# Designing a minibinder against a Flavobacteriales glycosyltransferase

The target is a glycosyltransferase from Flavobacteriales bacterium.

Target sequence: MYFISHRGNINGPLPEKENNPDNIKDVLKTYDVEIDVWFSNSEWYLGHDEPQYKIDFDFLLHPKLWLHAKDLVTLTELLKYSKHLHIFSHISDPVILTSRGIPWVYPGYPINNYTICVMPERTNNYNEDQLKNCLGICSDYIKDYYSKFR

Starting binder: MTLEELLENVGSFTKEEALEKAREILENGSEEELEEYKEQTEDALEEFIEAFRDALAAADDDEAEDEFYSTNGGQGDILQELIRLIEEIRRR

Co-folded model of the target and the binder:
């Protein structure tokens, strides 16, 4: 079962540490991590709403990263390396498919043993049997789910 | 210096140094030579990506992973920039 930290959060949202490369490296020691990626002016960045932290391309090579491409330019640049990277793009759809064929499901929509359940803490629609049956969970509170279902 | 020598020693250069040396190598290249140089650089990047990811997956503890990043980070970024430089030159 995958346990995926949302932006490097482990025990609730910490906006000042979200997508911070040093924090992401620490979190990767225990969890998979979903990060927000930008390619702008021929440079790579992390950041939710805009490029925030400059990184080398090599940072994106960690095998436990789930790469959320924040725009089309970034998505198409990442796709040049898609056989090595795990990539997705998501704006508003209830479900999207990652570059490895994994359904990524927005909170409150139907889940099953094929899907990543995204931020189940934002809804009351799921019981523990449904959550533990998922392929994985992405959460701001991933420490709680890891302790419960690992 | 040849492109092969640059690619074999990419870890010994800053990005700026590597790009400067690459421009000198590439400036008089024929279309056929530039295609070969691009293929060599793409192969080098592919090899680096595979080795880098394998080493990260094989790290047994936190200290080994941190040391690997500090020793080997940045080479993929340089190789990626070299590919873009070759593509830029070919568009002239």
């Amino acid at each position: 079962m995958y346990f995926i930290s949302h932006r490097g959060n482990i025990n609730g949202p910490l906006p000042e540490k979200e997508n911070n490369p040093d924090n992401i490296k620490d979190v990767l020691k225990t969890y998979d991590v979903e990060i927000d990626v930008w390619f702008s002016n021929s440079e790579w960045y992390l950041g939710h709403d805009e490029p925030q932290y400059k990184i080398d391309f090599d940072f994106l090579l960690h095998p436990k990263l789930w790469l959320h491409a924040k725009d089309l330019v970034t998505l198409t640049e990442l796709l040049k390396y898609s056989k090595h990277l795990h990539i997705f793009s998501h704006i508003s759809d209830p479900v999207i498919l990652t570059s490895r064929g994994i359904p990524w499901v927005y909170p409150g929509y139907p889940i099953n043993n094929y899907t990543i359940c995204v931020m189940p803490e934002r809804t009351n629609n799921y019981n523990e049997d449904q959550l533990k049956n998922c392929l994985g969970i992405c959460s701001d509170y991933i420490k709680d789910y890891y302790s419960k279902f690992r | 210096m040849t492109l092969e020598e640059l690619l074999e020693n990419v870890g010994s250069f800053t990005k700026e140094e590597a790009l400067e040396k690459a421009r000198e190598i590439l400036e008089n290249g024929s279309e056929e030579e530039l295609e070969e140089y691009k293929e060599q650089t793409e192969d080098a990047l592919e090899e680096f990506i595979e080795a880098f990811r394998d080493a990260l997956a094989a790290a047994d503890d936190d200290e080994a992973e941190d040391e690997f990043y500090s020793t080997n980070g940045g080479q993929g970024d340089i190789l990626q920039e070299l590919i873009r430089l070759i593509e830029e030159i070919r568009r002239r």

All structures and binding effects here are computed predictions, not measurements.

## Binder helix 3 and its surroundings

Problem: What do E46N and F48L, in the starting binder's helix 3, do?

Solution: The modelled interaction gets much weaker. Binder Glu46 forms a salt bridge with target Lys83 and a hydrogen bond to target His84; shorter, neutral Asn keeps neither. Leu48 only grazes target Asp58, where Phe packs. The start remains the working design.

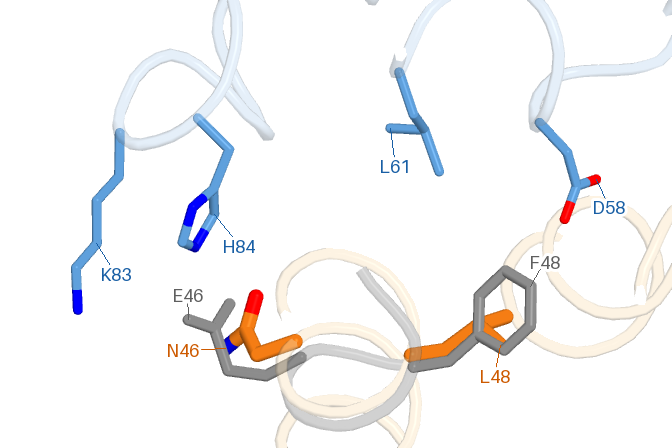
E46N and F48L near target Asp58, Leu61, Lys83 and His84, with old side chains gray, new ones orange and target residues blue. The close-ups each come from a single predicted structure, whose polar contacts are dashed; only those that persist from model to model count as bonds in the text.

Problem: How do L45V and I49V in helix 3 fare with G73Q in the loop before helix 5?

Solution: They greatly weaken the modelled interaction, leaving no reliable pose. Binder Leu45 rests on target Tyr81, and Ile49 on target Leu61 and His84. Valines may be too short, though replacing the flexible glycine could also matter.

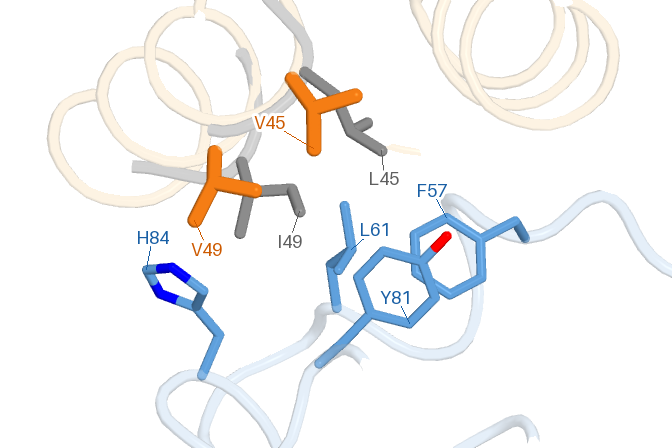
I49V and L45V, overlaid on the earlier pose, near target Phe57, Leu61, Tyr81 and His84.

Problem: What follows from F52L and L56R in helix 3, plus D77E in helix 5?

Solution: The modelled interaction becomes far weaker. Leu52 keeps target Leu61 but loses Phe52's contact with target Asp58. Arg56 gives up Leu56's packing on target Pro63 and hydrogen-bonds to the target's Leu61 backbone, while binder Arg53 loses that bond. Binder Glu77 preserves the aspartate's contacts, so suspicion falls on helix 3.

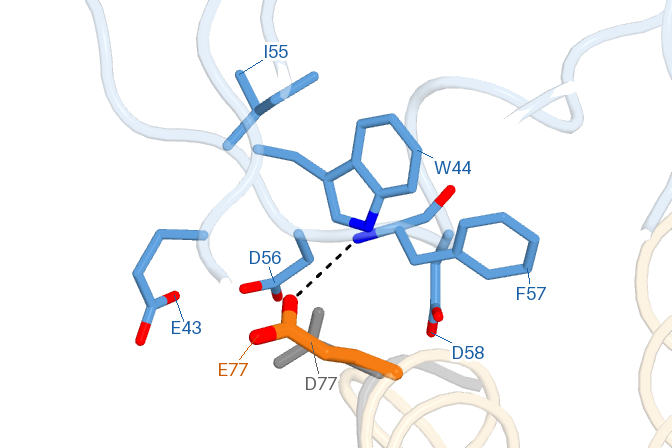
D77E near target Glu43, Asp56, Phe57 and Asp58.

## The binder's loop and helix 5

Problem: What happens with D62E in helix 4 and G73Y in the loop?

Solution: A much weaker modelled interaction results, with no dependable placement. Binder Asp62 lies against target Lys29. Gly73 hardly meets the target, but binder residues 74–77 hydrogen-bond through their backbone to target Asp58, an arrangement tyrosine might disturb.

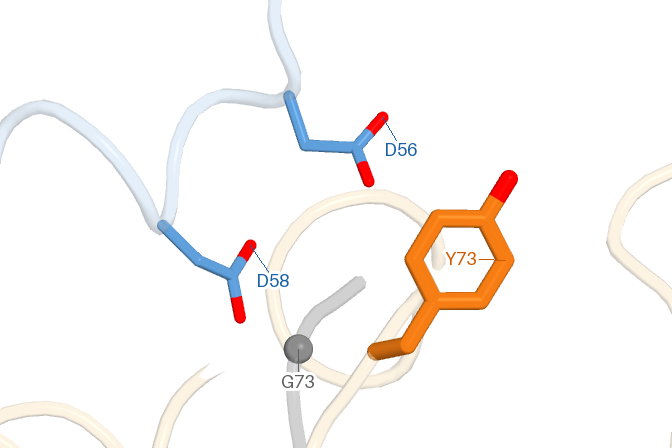
G73Y, overlaid on the earlier pose, near target Asp56 and Asp58.

Problem: What is the effect of R53L in helix 3 with Q80M and E81L in helix 5?

Solution: The modelled interaction weakens. Binder Arg53 hydrogen-bonds to the backbone of target Leu61 and His84 and packs on target Pro63; leucine barely reaches them. Met80 keeps Gln80's packing but loses its hydrogen bonds to target Trp44 and Tyr81. Leu81 removes a like charge near target Glu43, apparently without compensating.

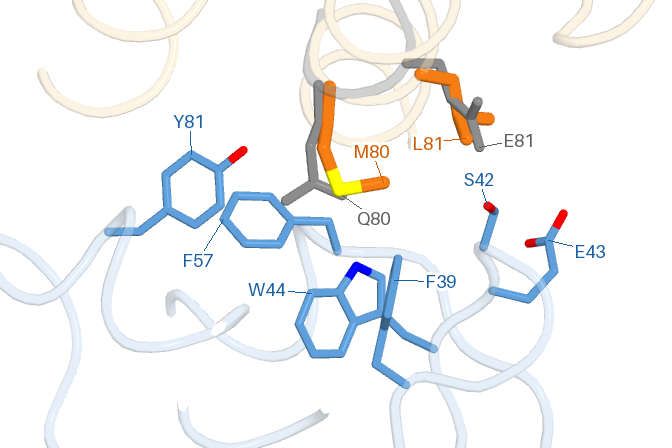
Q80M and E81L near target Glu43, Trp44, Phe57 and Tyr81.

Problem: How does the binder respond to L45F in helix 3 and D77R in helix 5?

Solution: Its modelled interaction is far weaker, and its pose uncertain. Arginine might seem suited to nearby target Glu43 and Asp56, but binder Asp77 accepts a hydrogen bond from the target's Phe57 backbone, which arginine's side chain cannot do. Phe45 may also crowd target Tyr81.

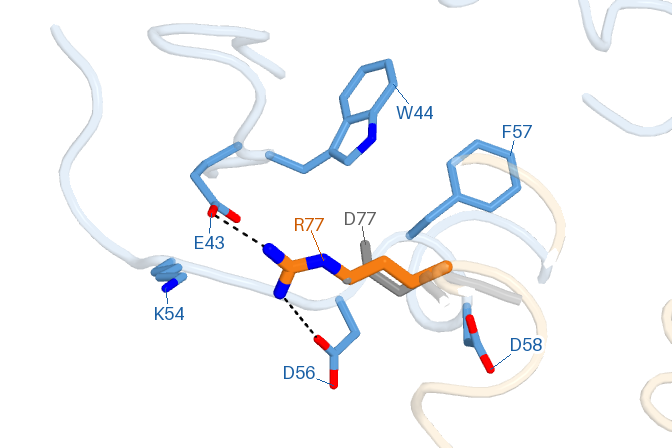
D77R near target Glu43, Asp56, Phe57 and Asp58.

## The target's aromatic patch

Problem: What do Y69Q in helix 4, G73T in the loop and Q80I in helix 5 produce?

Solution: The modelled interaction turns much weaker. Gln69 loses Tyr69's packing on target Lys25 and His62. Ile80 still meets target Phe57 and Tyr81, but cannot hydrogen-bond and loses target Trp44. Thr73 gains contact with target Asp56, yet helix 3 loses some packing on target Leu61 and His84.

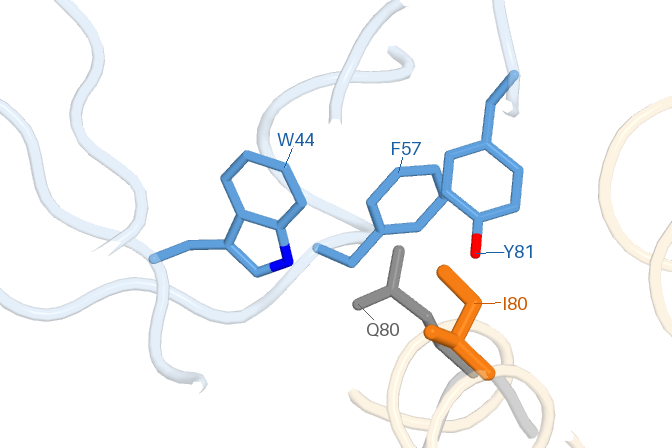
Q80I near target Trp44, Phe57 and Tyr81.

Problem: What comes of I49W in helix 3 and Q80W in helix 5?

Solution: The modelled interaction weakens sharply, and no convincing pose emerges. Binder Ile49 already sits against target Leu61 and His84, and Gln80 against target Trp44, Phe57 and Tyr81. Either site may lack room for tryptophan.

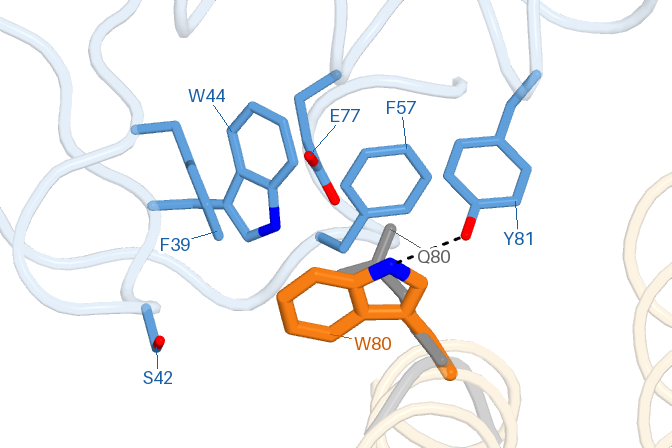
Q80W near target Trp44, Phe57 and Tyr81.

Problem: How does F52Y in helix 3 fare with Q75H and Q80M in helix 5?

Solution: This trial makes the modelled interaction much weaker. His75 loses Gln75's backbone hydrogen bond to target Asp58, and Met80 again packs without hydrogen bonding. Tyr52 retains only target Leu61, while binder Arg53 loses packing on target Leu61 and Pro63.

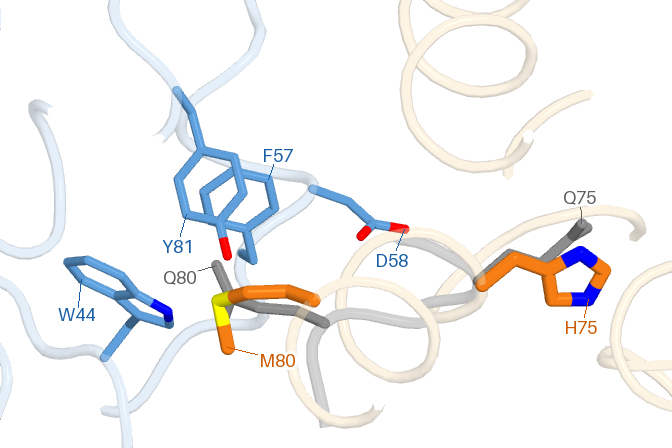
Q80M and Q75H near target Trp44, Phe57, Asp58 and Tyr81.

Problem: What about F52Y and A57L in helix 3, with Q80E in helix 5?

Solution: The modelled interaction gets stronger. Tyr52 now packs on both target Asp58 and Leu61, so tyrosine alone is unlikely to explain the previous trial. Leu57 reaches target Pro63, which alanine does not, plausibly adding hydrophobic contact. Glu80 keeps the hydrogen bond to target Trp44 but not to Tyr81, and sits near the like charge of target Glu77. No change can be credited alone; all three enter the working design.

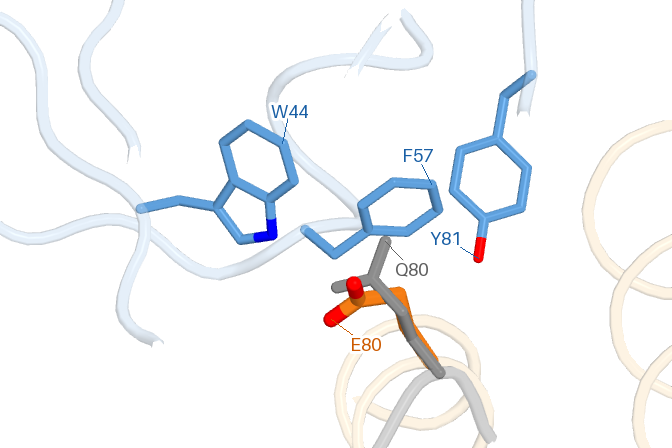
Q80E near target Trp44, Phe57 and Tyr81.

## Binder helices 4 and 5 and their neighbors

Problem: What do Y69H in helix 4 and R84M in helix 5 do?

Solution: They weaken the modelled interaction. Binder Tyr69 now only brushes target Lys25, and histidine makes no lasting contact. Met84 keeps Arg84's packing on target Phe39 and adds target Ser42. These contacts do not explain the decline, though losing a positive charge near target Glu77 might contribute.

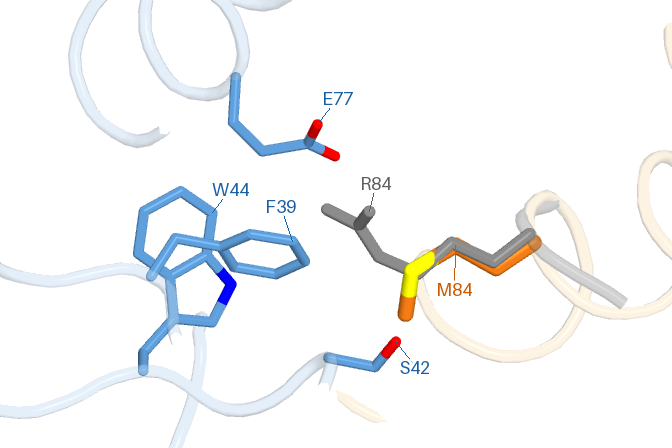
R84M near target Phe39, Ser42, Trp44 and Glu77.

Problem: What results from R53K in helix 3 and D77F in helix 5?

Solution: The modelled interaction is far weaker, with no trustworthy pose. Lysine keeps Arg53's charge but lacks the broad group that bridges the target's Leu61 and His84 backbone. Phenylalanine cannot make Asp77's side-chain hydrogen bond to target Phe57. Either loss could be responsible.

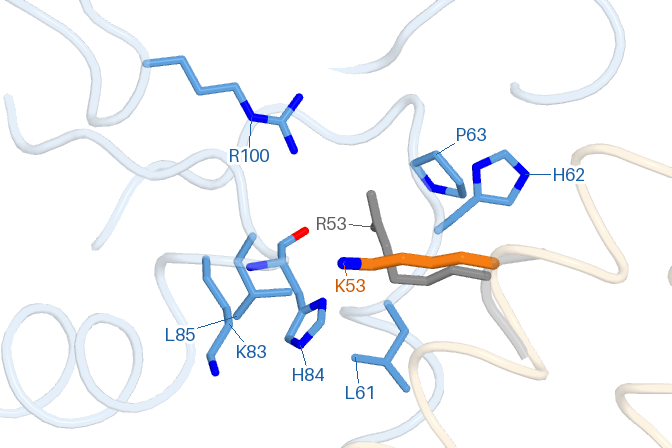
R53K, overlaid on the earlier pose, near target Leu61, Pro63, His84 and Arg100.

Problem: How do Y69I and S70A, both in helix 4, turn out?

Solution: The modelled interaction grows stronger, and both changes join the working design. Neither new residue steadily touches the target, and Tyr69's slight contact with target Lys25 disappears. Elsewhere, binder Ile49 gains packing on target Tyr81, and binder Glu50 on target His84. The benefit may be indirect, perhaps through alanine's preference for helices.

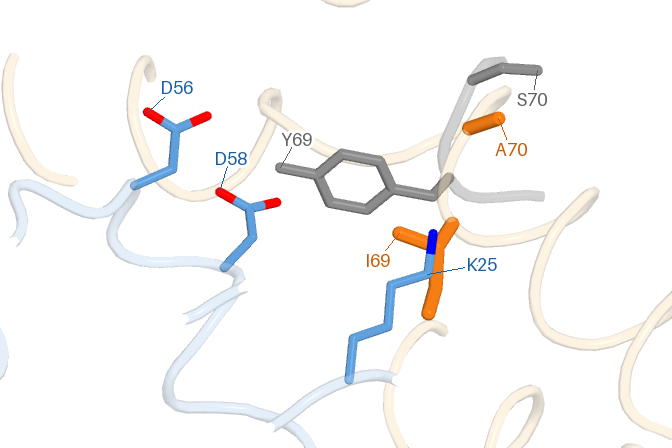
Y69I and S70A with target Lys25, Asp56 and Asp58.

## The surface around target His84

Problem: What follows from E46D and I49H in helix 3, plus D62W in helix 4?

Solution: A far weaker modelled interaction follows, without a credible pose. Asp46 may fall short of target Lys83 and His84. His49 is more polar than the isoleucine nestled among target Phe57, Leu61, Tyr81 and His84. Trp62 removes an acid beside target Lys29.

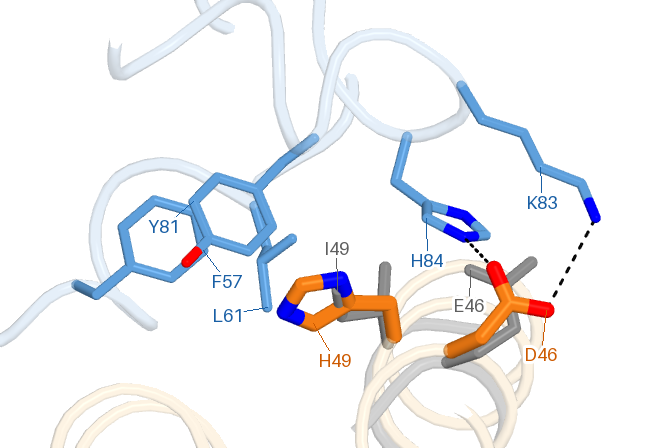
I49H and E46D near target Phe57, Leu61, Tyr81, Lys83 and His84.

Problem: What happens with E46K and I49L in helix 3, and D66E in helix 4?

Solution: The modelled interaction gets much weaker, and the binder shifts. Lys46 reverses the charge facing target Lys83 and loses that salt bridge. Leu49 keeps target Leu61 and His84 but loses Phe57 and Tyr81, suggesting that isoleucine's shape matters. Glu66 loses Asp66's salt bridge with target Lys29.

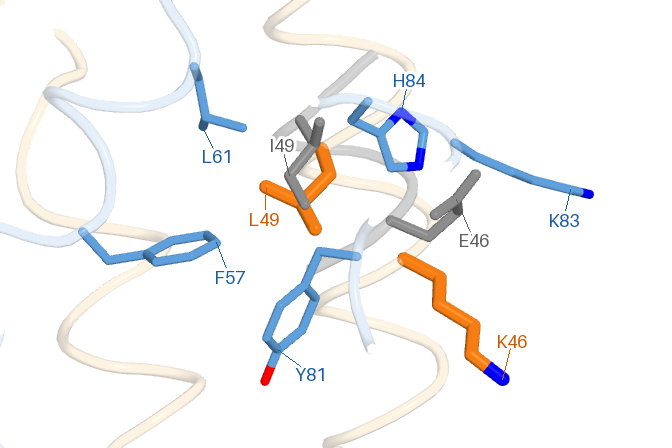
I49L and E46K near target Phe57, Leu61, Tyr81, Lys83 and His84.

## What this target wants

The best design carries F52Y, A57L, Y69I, S70A and Q80E. Its modelled interaction is much stronger than the start's, and its interface is confidently predicted.

Final binder: MTLEELLENVGSFTKEEALEKAREILENGSEEELEEYKEQTEDALEEFIEAYRDALLAADDDEAEDEFIATNGGQGDILEELIRLIEEIRRR

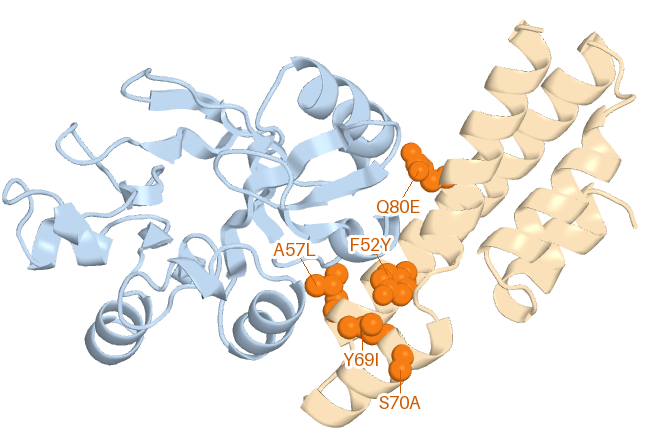
The final complex, with the target pale blue, the binder pale orange and side chains differing from the start as orange spheres.

The predictions favor close hydrophobic packing from binder helix 3: Leu45 on target Tyr81, Ile49 among target Phe57, Leu61, Tyr81 and His84, aromatics at binder positions 48 and 52 over target Asp58 and Leu61, and leucines at 56 and 57 against target Pro63.

They also favor precisely placed polar groups: binder Glu46 for target Lys83 and His84, Arg53 for the target's backbone, Asp66 for target Lys29, and Arg84 near target Glu77. Binder position 77 appears to need an acid for the target's Phe57 backbone, and position 80 a Glu or Gln beside the aromatic patch. The backbone of binder residues 74–77 holds target Asp58, while positions 69 and 70 need no direct contact.

Because the changes come in groups, individual lessons remain inferences. The predictions disfavor resizing binder positions 45 and 49, replacing Glu46, Arg53 or Gly73, and putting hydrophobic side chains at 77 or 80.